The target is the bacterial circadian clock protein KaiB: MSRFFFQLFVAGDTARSQQAIENLRRLCEEMADDSPECVVIDVLDQPELAEAERILTTPTLIKVAPAPSRRVTGDLSDREAVLRGLTLQMNRP

The starting design is a 66-residue minibinder: MEEEREFTEEELRRIMLLFSRRLSEIMEEFIEHPDEVTDDDIDDYFDGADQALEYYREFRRVRRQQ

In silico complex, binder last:
């Protein structure tokens, strides 16, 4: 069972989108013991979902579960900022 | 995957309208609830506006090449 659920909102297939996707992949790999579920959403494909989640910029990463929901923006390159913004605790360096 | 993909004119129009509507909603909240607005909220708003401006500049560029 997945303990974490992440949504990554991107706009189009750009270098910035690919960087954010790769950084999310690395984060999920570091969290393998927690069985994270990660979904990538392109606002061009699902604009209604972007509106429902009140997305202002892309990339935006939302930790949907566990509650409470948290989010961070940007290409996710600063791992410590991402962990702080999502209130995640990592046991590895 | 590292190749920069150009947006079409229609994609840019859709992205700009999506985020312009969101920016408008946020400004209304700032006006109605100013005591709840943080410096981070303000920074986020203008980061969104800067990103929208980049989309608009690209939109103009694409139209000029047609």
């Amino acid at each position: 069972m997945s303990r974490f659920f992440f949504q990554l909102f991107v706009a189009g297939d750009t270098a910035r989108s690919q960087q954010a996707i790769e950084n999310l992949r690395r984060l999920c790999e570091e969290m393998a013991d927690d069985s994270p579920e990660c979904v990538v959403i392109d606002v061009l494909d699902q604009p209604e979902l972007a509106e429902a989640e009140r997305i202002l910029t892309t990339p935006t990463l939302i930790k949907v579960a566990p509650a409470p929901s948290r989010r961070v923006t940007g290409d996710l390159s600063d791992r410590e900022a991402v962990l702080r913004g999502l209130t995640l605790q990592m046991n590895r360096p | 995957m590292e190749e920069e993909r150009e947006f079409t004119e229609e994609e840019l129009r859709r992205i700009m309208l999506l985020f312009s509507r969101r920016l408008s909603e946020i400004m209304e909240e700032f006006i109605e609830h100013p005591d709840e607005v943080t410096d981070d909220d303000i920074d986020d708003y203008f980061d969104g506006a800067d990103q929208a401006l980049e989309y608009y500049r690209e939109f103009r560029r694409v139209r000029r090449q047609q």

The site on KaiB is mostly loops. It offers the hydrophobic target residues V43, L44, I55 and L56, with the target's charged E51 and R54 and polar T57 and T58 nearby. The binder meets it with an opening loop and two helices. Structures and outcomes alike are computed rather than measured, with every effect on binding judged from a model's rating of the interface.

Each mutant is made from the current lead, initially the starting design. Residues belong to the binder unless marked as the target's.

What does G48N do in helix 2, where the glycine grazes target L56 and T57?

Result: The mutant ranks far lower, and no reliable bound arrangement emerges. There may be little room for a side chain this close to the target loop.

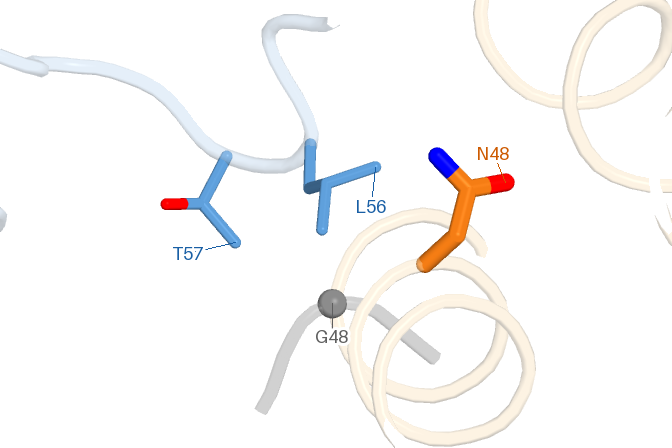
G48N near target L56 and T57, with the old residue in gray, the new one in orange and target residues in blue. The close-ups each come from a single predicted structure, whose polar contacts are dashed; a bond that most other predictions lack is treated as absent in the text.

I15 in helix 1 rests on target L44, while Y45 in helix 2 brushes target L56. How does I15P+Y45F fare?

Result: It is expected to be a much weaker binder and cannot be placed with confidence. Proline is the likelier cause, since it lacks the backbone NH that helical hydrogen bonding needs.

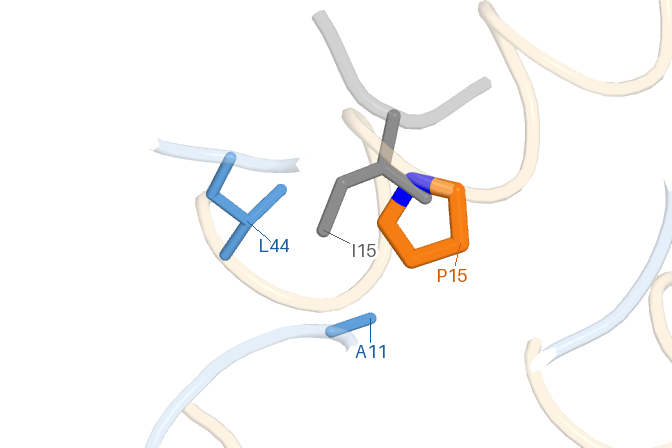
I15P beside target A11 and L44.

In helix 1, L18 lies against target V43 and E51, and F19 against target I55 and L56. What follows from L18Y+F19A?

Result: The pair scores far below the current lead, with its position on KaiB uncertain. Alanine may leave a hydrophobic gap, tyrosine may crowd its neighbors, or both.

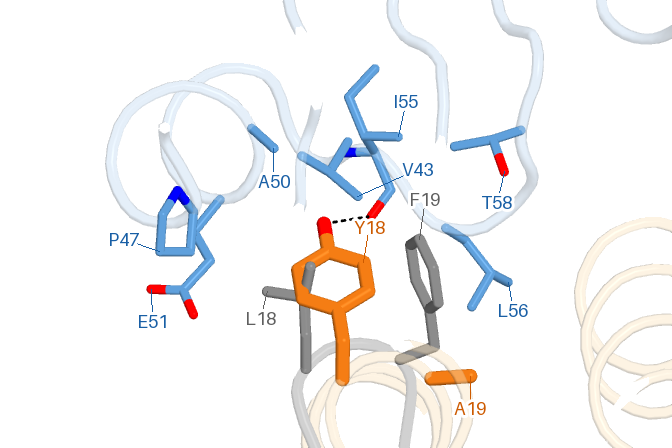
L18Y+F19A among target V43, E51, I55 and L56.

M1, at the start of the chain, has no lasting target contact. R22 in helix 1 leans on target L56 and the similarly charged target R54. What about M1S+R22L?

Result: This mutant ranks higher and becomes the current lead. L22 meets target E51, L18 gains target P47, and I26 gains target R54. Relief of repulsion between the arginines is a plausible reason, although R22L is not tested alone.

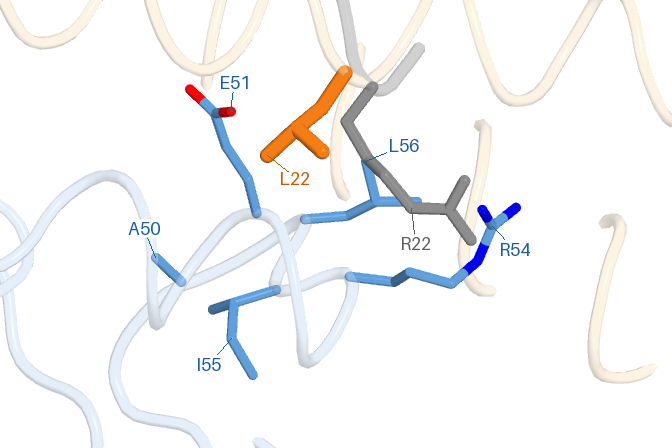
R22L with target E51, R54 and L56.

F7 in the opening loop sits on target A11 and T14, and F19 still covers target I55 and L56. How does F7N+F19M compare?

Result: It is predicted to weaken binding greatly. The binder shifts, neither new residue holds a contact, and L18 and L23 leave target E51 and L56, respectively. One or both rings probably help to seat the binder.

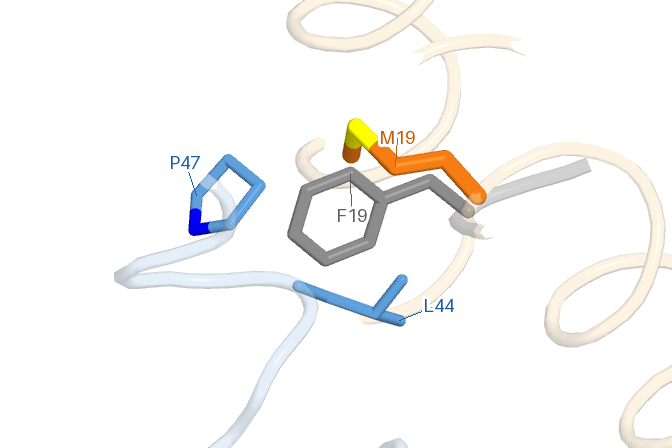
F19M near target L44 and P47, with the old binder laid onto the new pose.

G48 lies at the edge of target L56 and T57, while Q51, also in helix 2, touches target T57 and hydrogen-bonds to the backbone of target T58. Where does G48D+Q51N rank?

Result: Far lower. D48 presses on target L56, and N51 bonds to that residue's backbone instead. L22 also gains target L56, while I26 loses it. A charge against leucine, crowding at position 48 or the shorter reach of asparagine could each be costly.

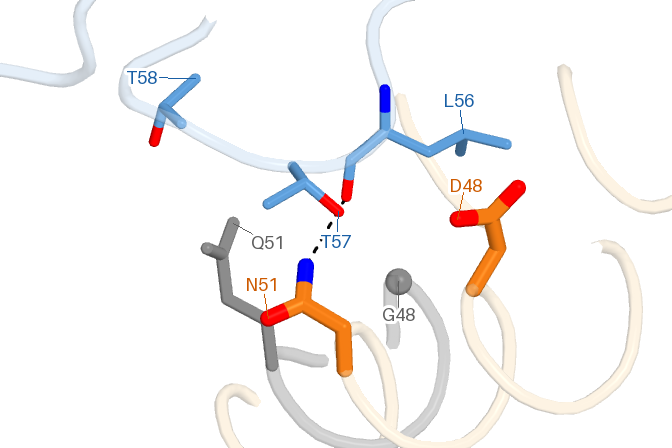
G48D+Q51N along target L56, T57 and T58.

What happens with E11T, at a helix 1 glutamate that lies against target L44?

Result: A much weaker binder is expected. T11 only skims target L44, R14 loses its hydrogen bond to that residue's backbone, and F7 leaves target A11 and T14. Short, branched threonine probably lacks the reach, and suits a helix less well.

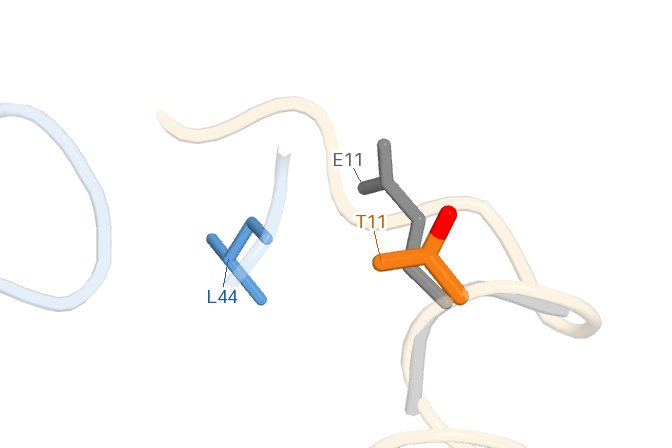
E11T beside target L44, with the old binder laid onto the new pose.

F19 contacts target I55 and L56, and E29, later in helix 1, forms a salt bridge with target R54. What does F19Y+E29A bring?

Result: The mutant scores far below the current lead and has no dependable placement. Burying a hydroxyl and removing the salt bridge are both possible penalties.

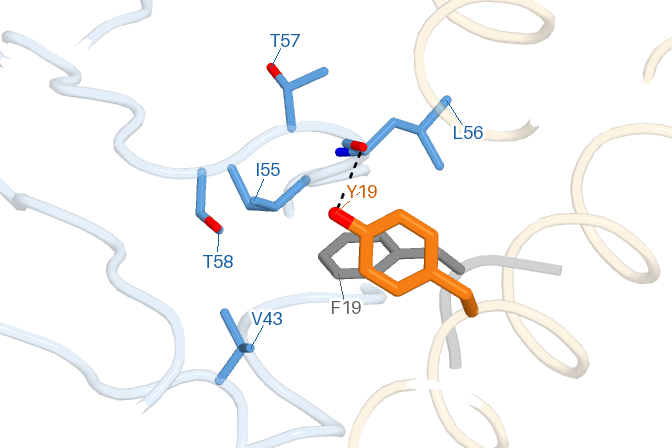
F19Y among target V43, I55, L56, T57 and T58.

I26 in helix 1 rests against target R54 and L56, a turn from the bridge between E29 and target R54. How about I26L+E29K?

Result: It ranks much lower. L26 only grazes target L56, and K29 finds no stable partner. L22 picks up target R54, but L18 loses target P47. The charge reversal is a natural suspect, as lysine cannot form a salt bridge with arginine, though looser packing may contribute.

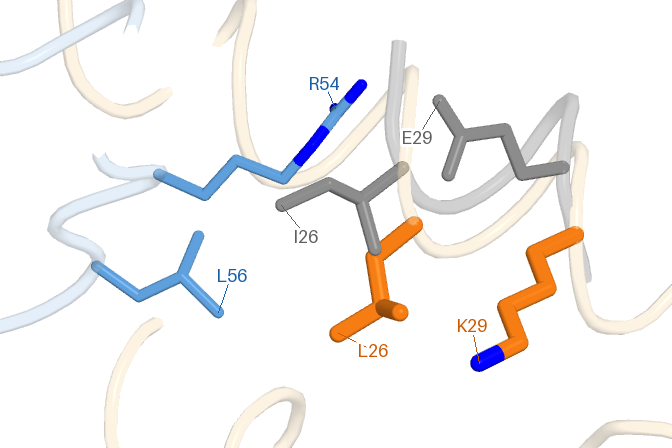
I26L+E29K facing target R54 and L56.

What if that same isoleucine, against target R54 and L56, undergoes the single replacement I26R?

Result: This is predicted to strengthen binding, and the mutant becomes the current lead. R26 lies on target L56 and no longer on target R54. F19 gains target V43, while L23 loses target L56. Arginine's long stem may supply packing while its charge stays in water, though the contacts do not fully explain the gain.

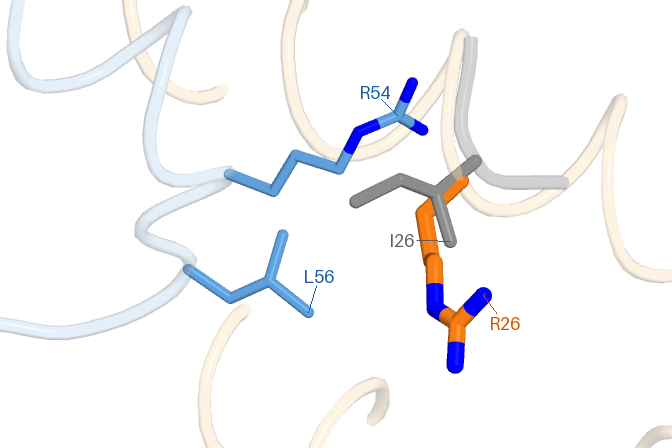
I26R next to target R54 and L56.

I15 sits on target L44, and D44 in helix 2 just reaches target L56. What is the effect of I15L+D44E?

Result: The mutant scores above the current lead and takes its place. L15 keeps target L44, and E44 settles against target L56 and T73. F7 adds target L44, L23 regains target L56, and Q51 trades packing on target T57 for a hydrogen bond to it. Glutamate's extra length may help, and both new residues favor helices more than the old ones.

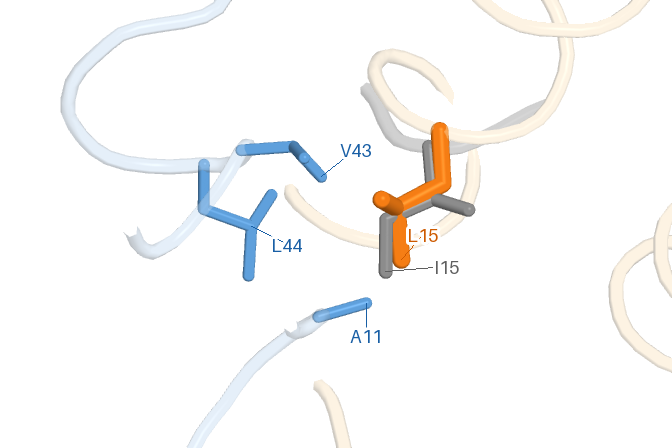
I15L with target A11, V43 and L44.

L18 now touches target V43, P47 and E51, and F19 touches target V43, I55 and L56. How does L18F+F19M do?

Result: It ranks far lower. F18 exchanges target E51 for target A50, and M19 keeps only a faint contact with target L56. L23 loses target L56, E44 loses target T73, and E25 comes near the like charge of target E51. Every mutant lacking F19 has fallen sharply, which suggests that phenylalanine matters here, although each carries another replacement.

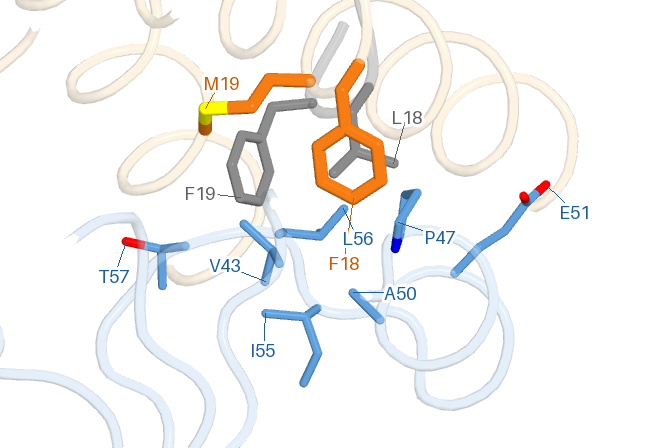
L18F+F19M among target V43, P47, A50, E51, I55 and L56.

E11 lies along target L44, while D47 in helix 2 skims target T57. What comes of E11Q+D47E?

Result: The ranking hardly moves, so the current lead stays. Q11 holds target L44, and E47 meets target T57 and hydrogen-bonds to target T73. However, E44 loses target T73 and Q51 loses a hydrogen bond to target T58. Set beside E11T, this suggests that length matters more than charge at position 11.

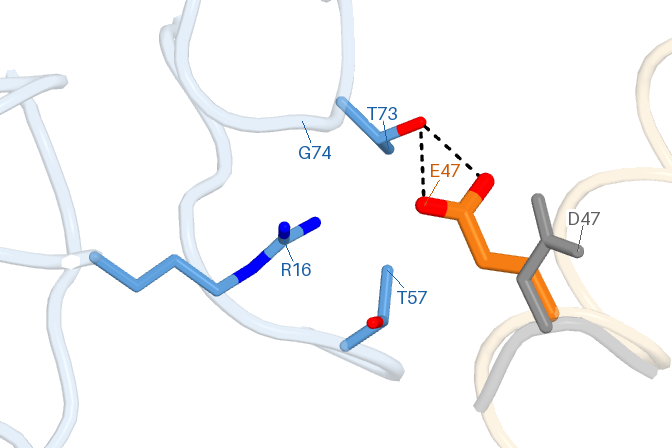
D47E near target R16, T57, T73 and G74.

Neither F30 in helix 1 nor T38 in the connecting loop keeps a target contact. Where does F30I+T38S land?

Result: About level with the current lead, which is retained. L22 gains target R54, but both new residues remain off the interface, probably explaining the lack of change.

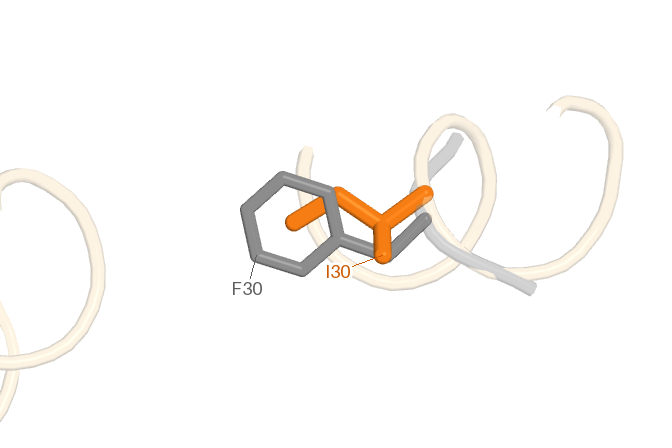
F30I, with no target residue close enough to draw.

What does E25R do at a helix 1 position with no regular partner on KaiB?

Result: Predicted binding is much the same, and the replacement is not kept. R25 approaches the positive target R54, while L22 comes to rest on that residue. Repulsion and added packing may cancel, or both may be minor.

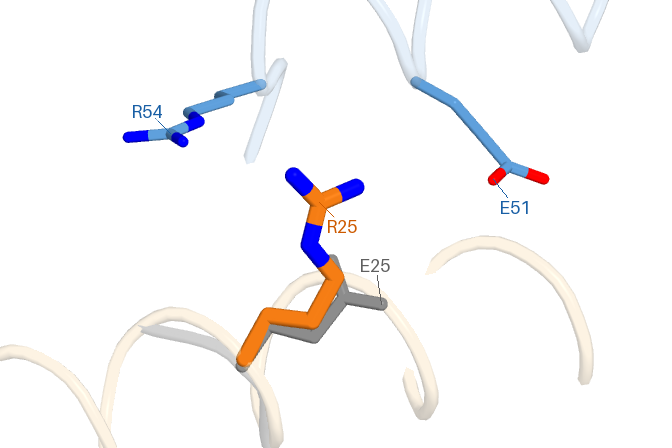
E25R near target E51 and R54.

In helix 2, F46 has no persistent target contact and D47 lightly touches target T57. How does F46T+D47A score?

Result: It scores about the same and is set aside. A47 still brushes target T57, though E44 loses target T73 and Q51 loses a hydrogen bond to target T58. Those contacts appear dispensable.

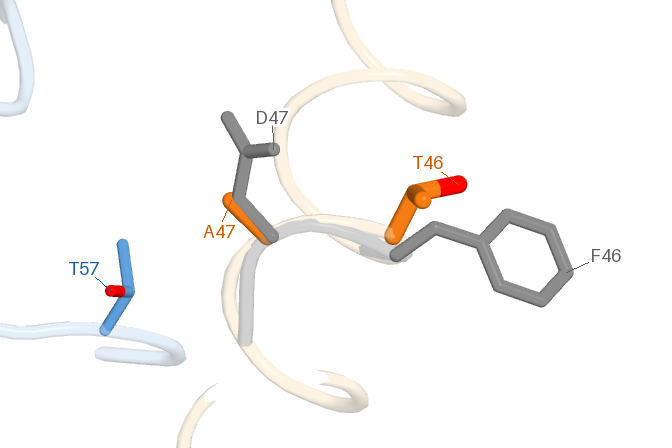
F46T+D47A with target T57.

R21 in helix 1 forms a salt bridge with target E51. What follows from R21P?

Result: The mutant is expected to be a far weaker binder, and no trustworthy complex is found. Proline removes the bridge and probably distorts the main contact helix, so the two costs cannot be separated.

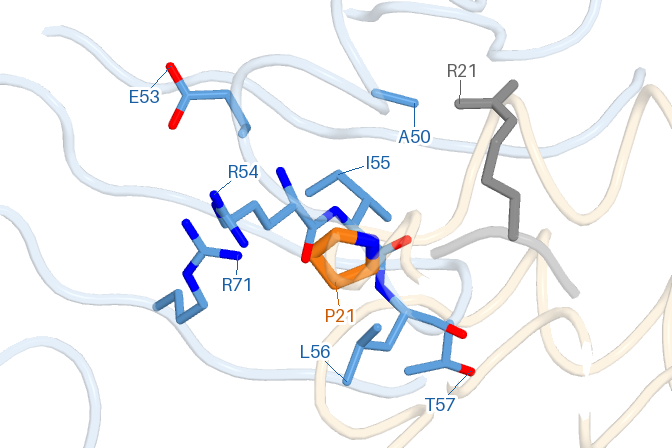
R21P near target A50, E53 and R54, with the mutant laid onto the earlier design's pose.

What about Y45F alone, where the helix 2 tyrosine only grazes target L56?

Result: It ranks alongside the current lead and is not adopted. F45 sits more fully on target L56 and L22 gains target R54, without evident benefit. This points to proline as the problem in I15P+Y45F, although that mutant comes from an earlier lead.

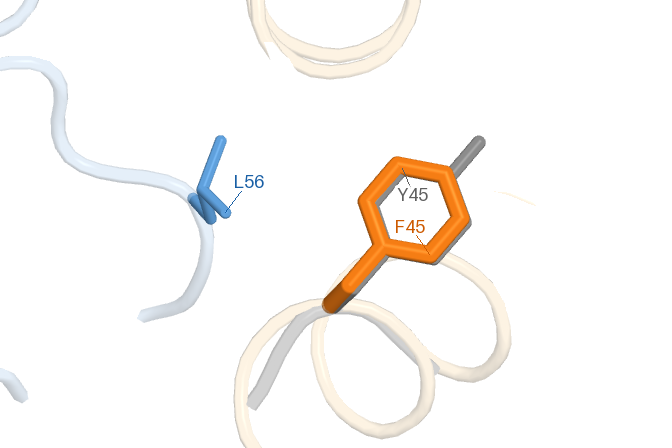
Y45F beside target L56.

And how does F46T fare by itself, at a helix 2 position that holds no target contact?

Result: There is no appreciable change in rank, and the current lead stands. T46 also stays clear of KaiB, so the ring seems to add little to the interface.

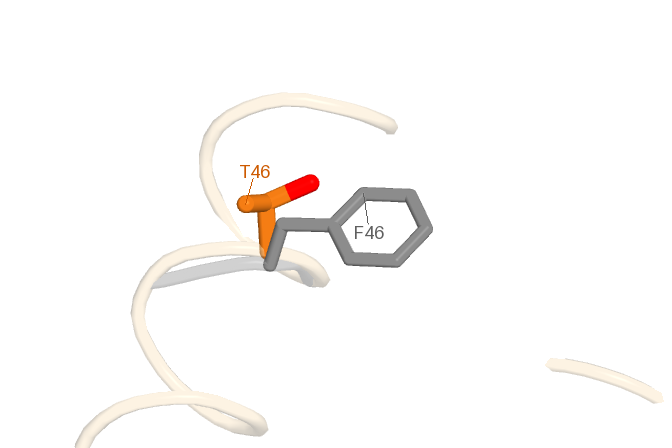
F46T, with no target residue near enough to show.

The best design overall carries M1S+I15L+R22L+I26R+D44E and ranks far higher than the start: SEEEREFTEEELRRLMLLFSRLLSERMEEFIEHPDEVTDDDIDEYFDGADQALEYYREFRRVRRQQ

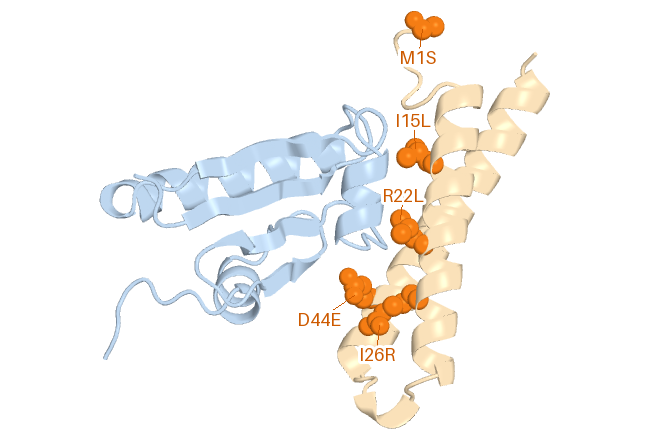
The whole final complex, with KaiB in pale blue, the binder in pale orange and side chains that differ from the start as orange spheres.

Against KaiB, the predictions favor an unbroken helix with a hydrophobic face, supported by a neighboring loop. F7 covers target A11, T14 and L44, L15 also meets target L44, and L18, F19 and L23 spread across target V43, P47, I55 and L56. Leucine at 18 and phenylalanine at 7 and 19 look preferable, on the evidence of paired replacements. Long side chains suit the rim: glutamate or glutamine at 11, arginine at 26 and, perhaps, glutamate at 44.

The favored polar contacts are salt bridges from R21 to target E51 and from E29 to target R54, with hydrogen bonds from R14 to the backbone of target L44 and from Q51 to target T57 and T58. Positions 25, 30, 38, 45, 46 and 47 tolerate the replacements tried. The predictions argue against proline in helix 1, threonine at 11 and asparagine or aspartate in place of G48, and, less directly, against positive charge at 22 or 29 beside target R54.